# Mutations in a minibinder against YtxJ

The starting design is an 89-residue helical minibinder that rests its first and third helices on the bacillithiol system redox-active protein YtxJ from Bacteroidota. All structures and mutation effects described here come from computation, not experiment.

Target sequence: MNWNKLTEENQLEEIKQESYNQPVMILKHSTTCSISATALARLERAWKDEEAKDLKPYYLDLLKLRPISNKIAQEFDVEHESPQVLIIKNGKSVYDASHFDIRFDEIVSQL

Starting design: SKEEKKEKIKILKQIVEAMINLLLNIMIYDVEFSLEELNYIMRYSKELKSAMEKEGLLDEDLEDKFRSLEKLGEKLYKKIKKKEKKQNQ

Co-folded model of the target and the binder:
């Protein structure tokens, strides 16, 4: 799978606009946390492009980009967790999961 | 000093991450572990977080680690309780 990097705050508006044409995923990942590393590895191992369809995945490095993480929680009205995945449709979060609840089959079910 | 506080936070992050790894390995490798042992670890974790908060040593990254440890503890608690029910039937 190919991650789009979320590194600038102005990308959040771009994500909102993109979400009107295709579902968008945001993954918050902490590179120094074993739970976050386990969740990411499990998601990548389960990922199948044919099931993900047109889902556009974004990756946020939580340790380097905490201000963007805070803005995500504020703008999408979702309480922060680490690790966390959000599915954005029509400018809004329609699904979120954290820690051990992050699963590819659940993400696909939201598409 | 600022340098001493920075070093304390770094060491505390390593300690909390070690606690996460301990419980994570117990869960993944299905190591025998009692609810009593888990309760001791989770109580200690809460006391440590509270003490660090009082001393101004709890940054956002460390808060995330404590939250993750708490969630892992909850998941492990359910797993152990389910195993104890099966053994008692």
């Amino acid at each position: 799978m190919n991650w789009n990097k979320l590194t600038e705050e102005n990308q959040l508006e771009e994500i909102k606009q993109e979400s009107y044409n295709q579902p968008v995923m945001i993954l918050k990942h902490s590179t120094t946390c074993s739970i976050s590393a386990t969740a990411l590895a499990r998601l990548e191992r389960a990922w199948k492009d044919e099931e993900a369809k047109d889902l556009k995945p974004y990756y946020l490095d939580l340790l380097k980009l905490r201000p963007i993480s805070n803005k995500i929680a504020q703008e999408f009205d979702v309480e922060h967790e680490s690790p966390q995945v959000l599915i954005i449709k029509n400018g809004k979060s329609v699904y979120d999961a954290s820690h051990f609840d992050i699963r590819f089959d659940e993400i696909v079910s939201q598409l | 000093s600022k340098e001493e506080k920075k070093e304390k936070i770094k060491i505390l992050k390593q300690i909390v991450e070690a606690m996460i790894n301990l419980l994570l390995n117990i869960m993944i490798y299905d190591v025998e572990f009692s609810l009593e042992e888990l309760n001791y670890i989770m109580r200690y974790s809460k006391e440590l977080k509270s003490a660090m908060e009082k001393e101004g040593l709890l940054d956002e990254d460390l808060e995330d680690k404590f939250r993750s440890l708490e969630k892992l503890g909850e998941k492990l608690y359910k797993k152990i309780k389910k195993k104890e029910k099966k053994q008692n039937q």

On helix 1, Glu17 and Asn21 hydrogen-bond to target Ser34. Nonpolar side chains from both helices cover target Ile35 and Phe100, while Glu60, Asp61 and Asp64 on helix 3 gather around target Arg66. Each variant is made from the parent sequence, meaning the best design so far. Mutated residues always belong to the binder.

1. Lysine goes in place of Asp61, methionine in place of Lys65 and aspartate in place of Ser68. The old residues form a salt bridge to target Arg66 and hydrogen bonds to target Thr32, Ser82 and His99. Predicted affinity is much lower. No reliable pose emerges, though a lysine facing target Arg66 could be repelled.

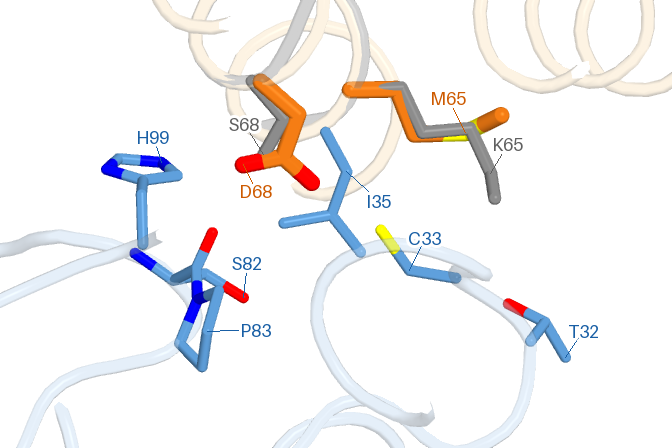
Aspartate at 68 and methionine at 65, overlaid on the parent pose near target Thr32, Ser82 and His99, with old side chains gray, new ones orange and target residues blue. Here and below, any dashes link polar atoms that lie close in one sampled model; only those that persist from model to model count as bonds in the text.

2. This variant has aspartate in place of Arg67, alanine in place of Ser68 and leucine in place of Lys75. Arg67 pairs with target Glu81, Ser68 touches target Ile35, Ser82 and His99, and Lys75 lies against target Phe100. Predicted affinity is higher, and this becomes the parent sequence. Asp67 only grazes target His99, while Ala68 and Leu75 meet target Ile35 and Phe100 respectively. Nonpolar packing may outweigh the lost polar bonds.

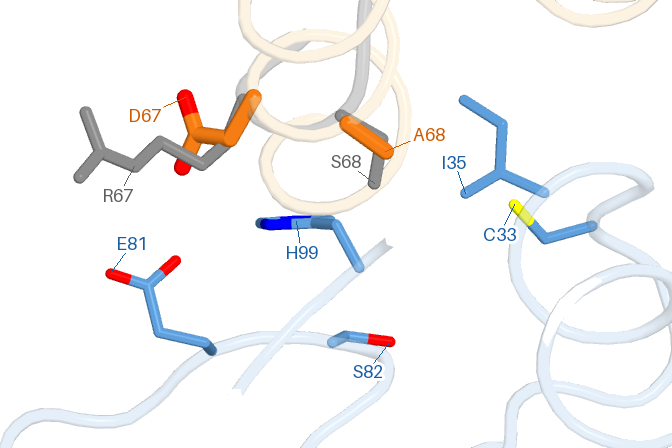
Alanine at 68 and aspartate at 67, with target Ile35, Glu81 and His99.

3. Valine stands in place of Ile20, lysine in place of Arg43 and aspartate in place of Glu60. Ile20 touches target Ile35, Glu60 touches target Arg66, and Arg43 has no stable target contact. The result is much lower predicted affinity. Both contacts persist, but binder Leu24 loses target Ile35. The contacts do not clearly explain so large a drop.

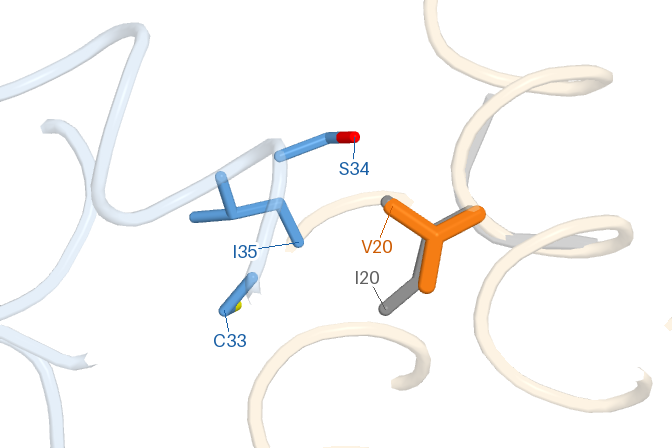
Valine at 20 beside target Cys33, Ser34 and Ile35.

4. The mutations are isoleucine in place of Leu24, glutamine in place of Glu60 and tyrosine in place of Asp64. Leu24 covers target Ser34, Ile35 and Phe100, both acids meet target Arg66, and Asp64 also hydrogen-bonds to target His80. Predicted affinity is far lower. The binder cannot be placed with confidence, perhaps because tyrosine is too bulky for the aspartate's site.

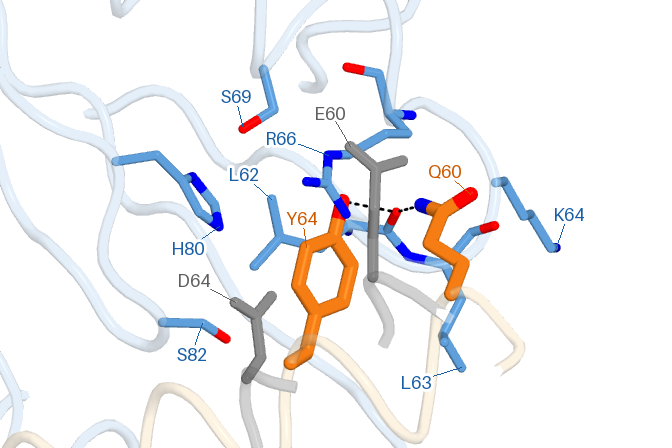
Tyrosine at 64 and glutamine at 60, with target Arg66, His80 and Ser82.

5. Glutamine goes in place of Leu24, and glutamate in place of both Asp61 and Asp64. The leucine sits against target Ser34, Ile35 and Phe100, and both aspartates pair with target Arg66. Predicted affinity is much lower, and the pose is uncertain. Charge is conserved, so longer acids or added polarity at 24 may be responsible.

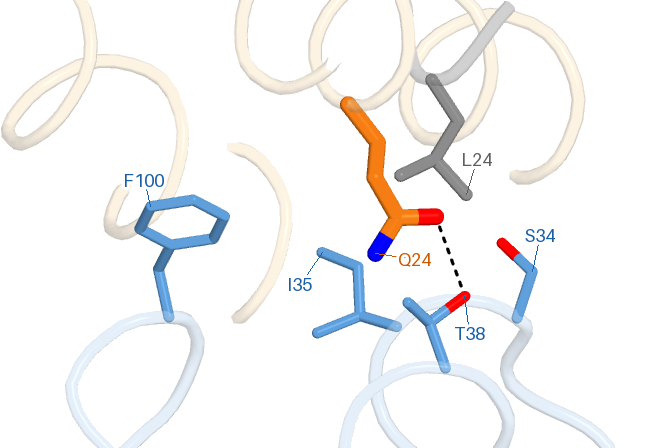
Glutamine at 24 with target Ser34, Ile35 and Phe100.

6. Leucine in place of Met27 and lysine in place of Glu53, neither site in steady target contact, accompany serine in place of Ala68, which touches target Ile35. Predicted affinity comes out far lower. Ser68 regains its hydrogen bonds to target Ser82 and His99 but leaves target Ile35, as does binder Leu24, possibly a poor exchange.

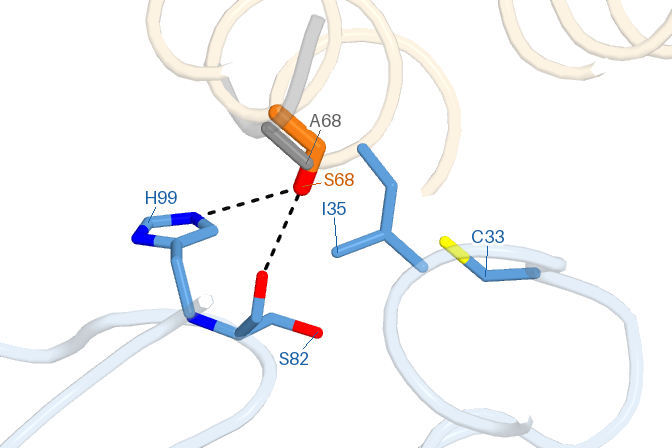
Serine at 68 among target Ile35, Ser82 and His99.

7. Glutamate stands in place of Lys2, which has no stable target partner, and aspartate in place of Glu60, which touches target Arg66. Predicted affinity is essentially unchanged, and the parent sequence stays. Asp60 keeps the contact, while binder Leu24 loses target Ile35. Both features seem tolerable, which points to Val20 or Lys43 as the trouble in variant 3.

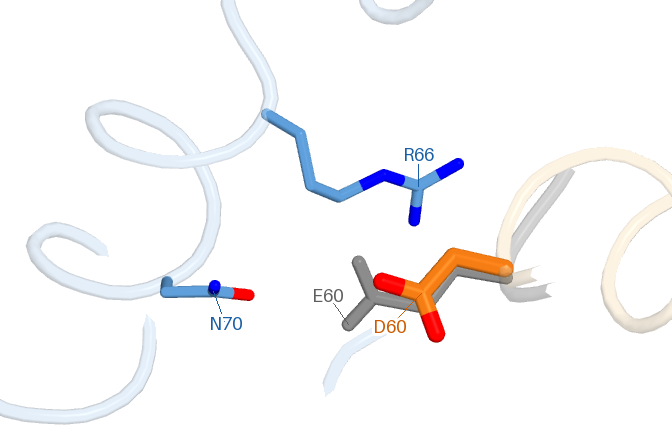
Aspartate at 60 near target Arg66 and Asn70.

8. This variant carries phenylalanine in place of Tyr44, lysine in place of Glu53 and serine in place of Ala68. Only Ala68 steadily touches the target, at Ile35. Predicted affinity is much lower. Serine again trades that packing for hydrogen bonds and is the likelier cause, although Lys53 is also shared with variant 6.

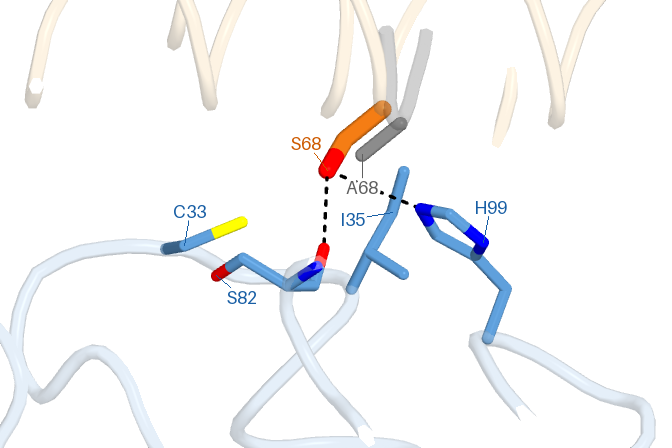
Serine at 68 with target Cys33, Ile35, Ser82 and His99.

9. Phenylalanine goes in place of Ile28, aspartate in place of Glu60 and arginine in place of Lys65. Ile28 has no lasting target contact, Glu60 meets target Arg66, and Lys65 hydrogen-bonds to the backbone of target Thr32. Predicted affinity is higher, and all three mutations carry forward. Arg65 adds another hydrogen bond to that threonine, Phe28 brushes target Thr38 and Phe100, and Asp60 stays on target Arg66. Arginine's extra donor groups may explain the gain, which comes despite binder Asp61 losing its salt bridge.

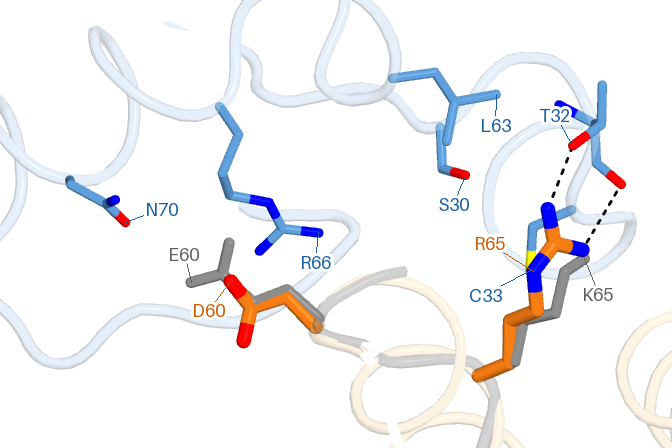
Arginine at 65 and aspartate at 60, with target Thr32, Cys33 and Arg66.

10. The mutations are leucine in place of Ala68, phenylalanine in place of Leu69 and tyrosine in place of Leu75. Ala68 rests on target Ile35, Leu69 grazes it, and Leu75 meets target Phe100. Predicted affinity is far lower, with no dependable pose. The three larger side chains may overcrowd the interface.

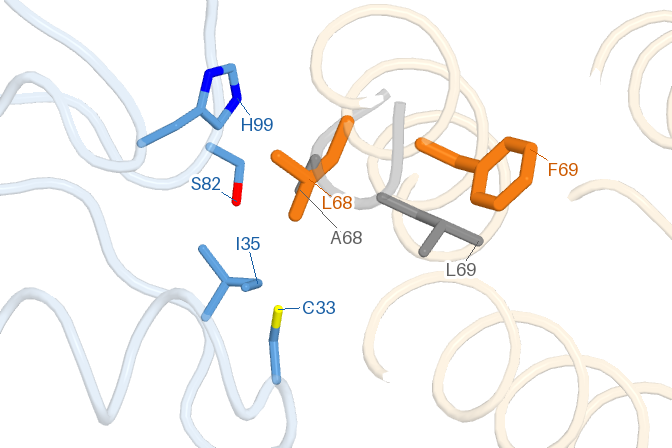
Leucine at 68 and phenylalanine at 69, near target Ile35 and His99.

11. Isoleucine stands in place of Leu24, alanine in place of Asp61 and histidine in place of Lys71. On the target, Leu24 touches Ser34 and Phe100, Asp61 touches Leu63, and Lys71 touches His99. Much lower predicted affinity follows, and the pose is unresolved. Isoleucine, also present in variant 4, branches near the backbone and may fit poorly, but it is never tested alone.

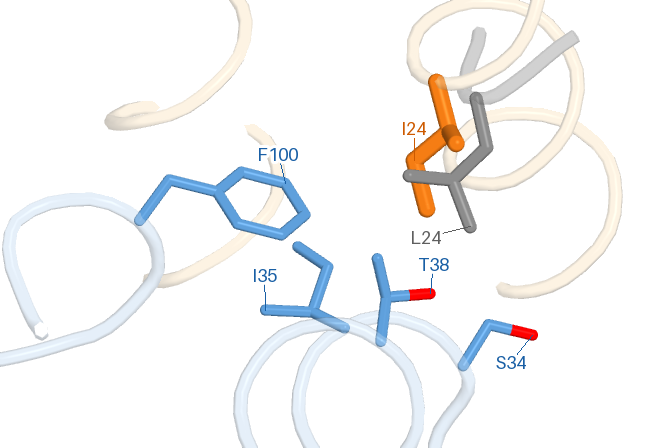
Isoleucine at 24 with target Ser34, Ile35 and Phe100.

12. Valine goes in place of Ile20, serine in place of Ala68 and isoleucine in place of Leu75. The first two positions contact target Ile35, and the third target Phe100. Predicted affinity is much lower. Val20 and Ile75 keep their partners, but Ser68 swaps packing for hydrogen bonds and binder Leu72 loses target Phe100, suggesting poorer nonpolar coverage.

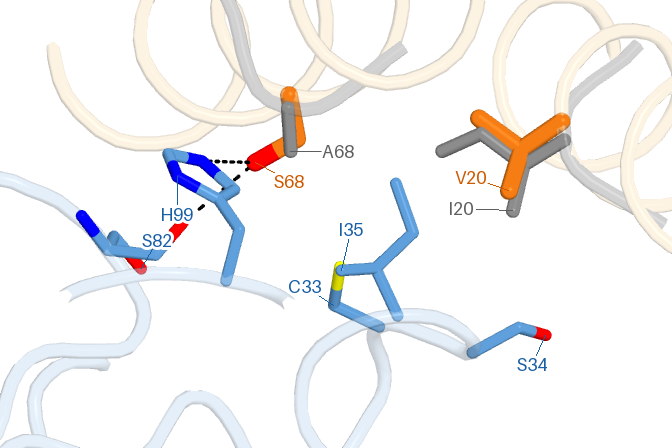
Serine at 68 and valine at 20, around target Ile35, Ser82 and His99.

13. This variant has glutamate in place of Asn21, which hydrogen-bonds to target Ser34, and tryptophan in place of Asp64, which engages target Arg66, His80 and Ser82. Its predicted affinity is far lower. No trustworthy pose is found, and a large ring probably cannot substitute for the compact acid.

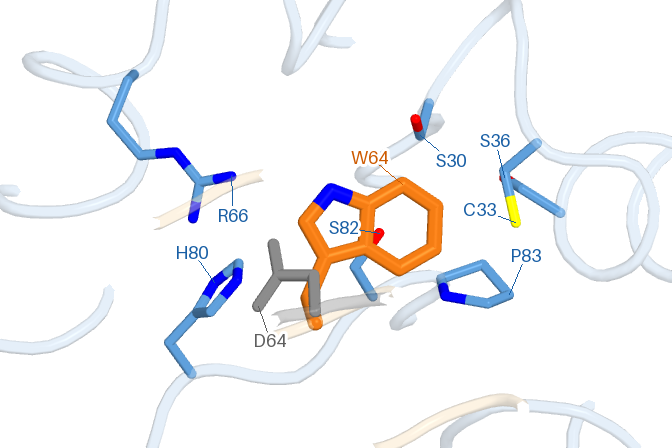
Tryptophan at 64, overlaid on the parent pose near target Arg66, His80 and Ser82.

14. Isoleucine stands in place of Lys13, which lacks a steady target contact, and tryptophan in place of Asp60, which touches target Arg66. Predicted affinity is higher, making this the parent sequence. Trp60 lies against both target Leu63 and Arg66, while Ile13 gains no partner. The ring is the likely contributor, since it can cover a leucine and lie along an arginine.

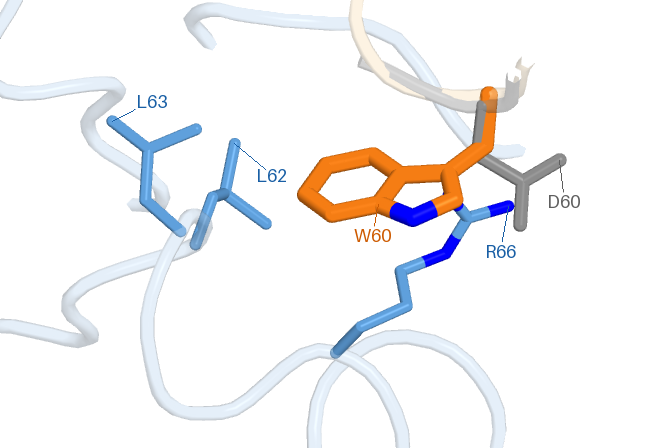
Tryptophan at 60 with target Leu62, Leu63 and Arg66.

15. Methionine goes in place of Ile20, which touches target Ile35, and serine in place of Asp64, which hydrogen-bonds to target His80 and touches target Ser82. Predicted affinity is much lower. Met20 adds target Cys33, but Ser64 hardly reaches either partner and binder Trp60 leaves target Leu63. Extra packing along helix 1 apparently cannot compensate.

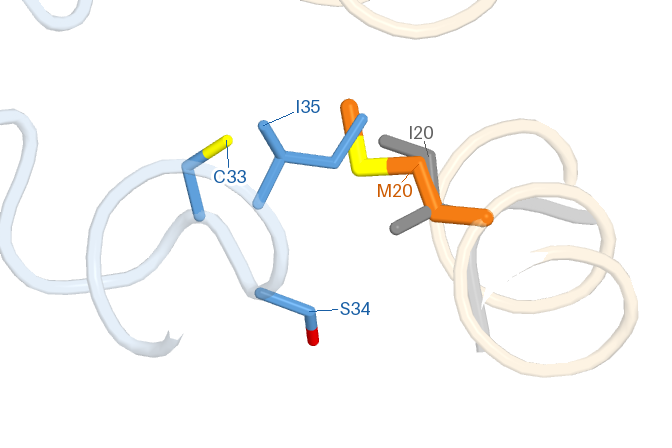
Methionine at 20 beside target Cys33, Ser34 and Ile35.

16. The mutations are glutamate in place of Arg65, glycine in place of Lys71 and phenylalanine in place of Leu72. On the target, Arg65 engages Thr32 and Cys33, Lys71 meets His99, and Leu72 spans Ile35 and Phe100. Predicted affinity ends up far lower. Phe72 keeps both partners, but Glu65 loses the hydrogen bonds and Gly71 scarcely reaches target His99. Those losses probably matter, and glycine may also loosen the helix.

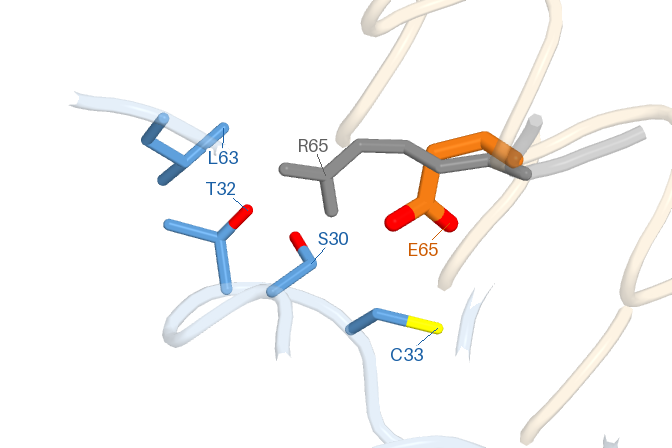
Glutamate at 65 near target Thr32 and Cys33.

17. Tryptophan stands in place of Glu17, which touches target Cys33 and hydrogen-bonds to target Ser34, and threonine in place of Asp64, which hydrogen-bonds to target His80. Predicted affinity is much lower. The model settles on no convincing pose, plausibly because polar anchors on both helices are disturbed together.

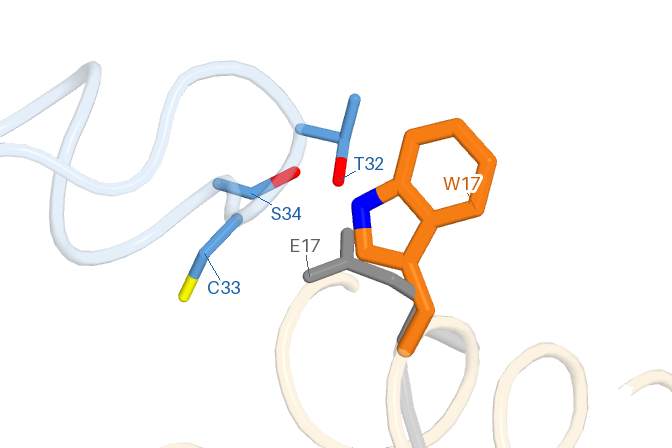
Tryptophan at 17, overlaid on the parent pose near target Thr32, Cys33 and Ser34.

The best design is variant 14, whose predicted affinity is much higher than that of the starting design. It carries Ile13, Phe28, Trp60, Arg65, Asp67, Ala68 and Leu75, and its interface is modelled with confidence.

Final design: SKEEKKEKIKILIQIVEAMINLLLNIMFYDVEFSLEELNYIMRYSKELKSAMEKEGLLDWDLEDRFDALEKLGELLYKKIKKKEKKQNQ

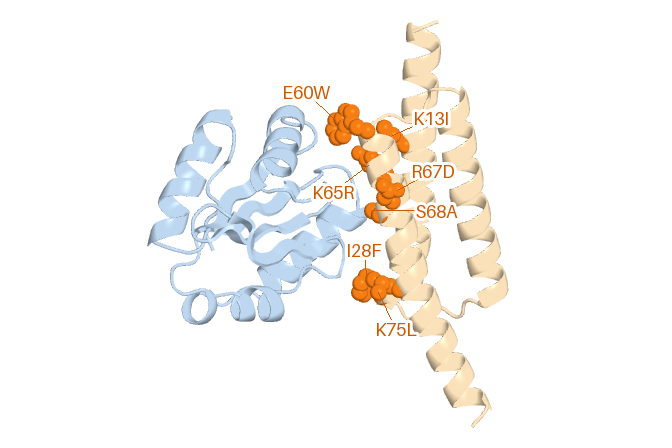
The final complex, with the target pale blue, the binder pale orange and side chains that differ from the start as orange spheres.

The predictions favor a closely fitted aliphatic surface over target Ile35 and Phe100, supplied by binder Ile20, Leu24, Leu72, Leu75 and a small Ala68. Around it they favor polar anchors: Glu17 and Asn21 for target Ser34, a short acid at 64 for target His80, and a hydrogen-bond donor such as Arg65 for target Thr32. A broad aromatic ring at 60 appears to suit target Leu63 and Arg66.

They disfavor variants with serine or a bulky residue at 68, an acid at 65, or any of the replacements tried for Ile20, Leu24 or Asp64. Salt bridges to target Glu81 and Arg66 appear dispensable. Because every variant combines mutations, these preferences for individual positions remain inferences.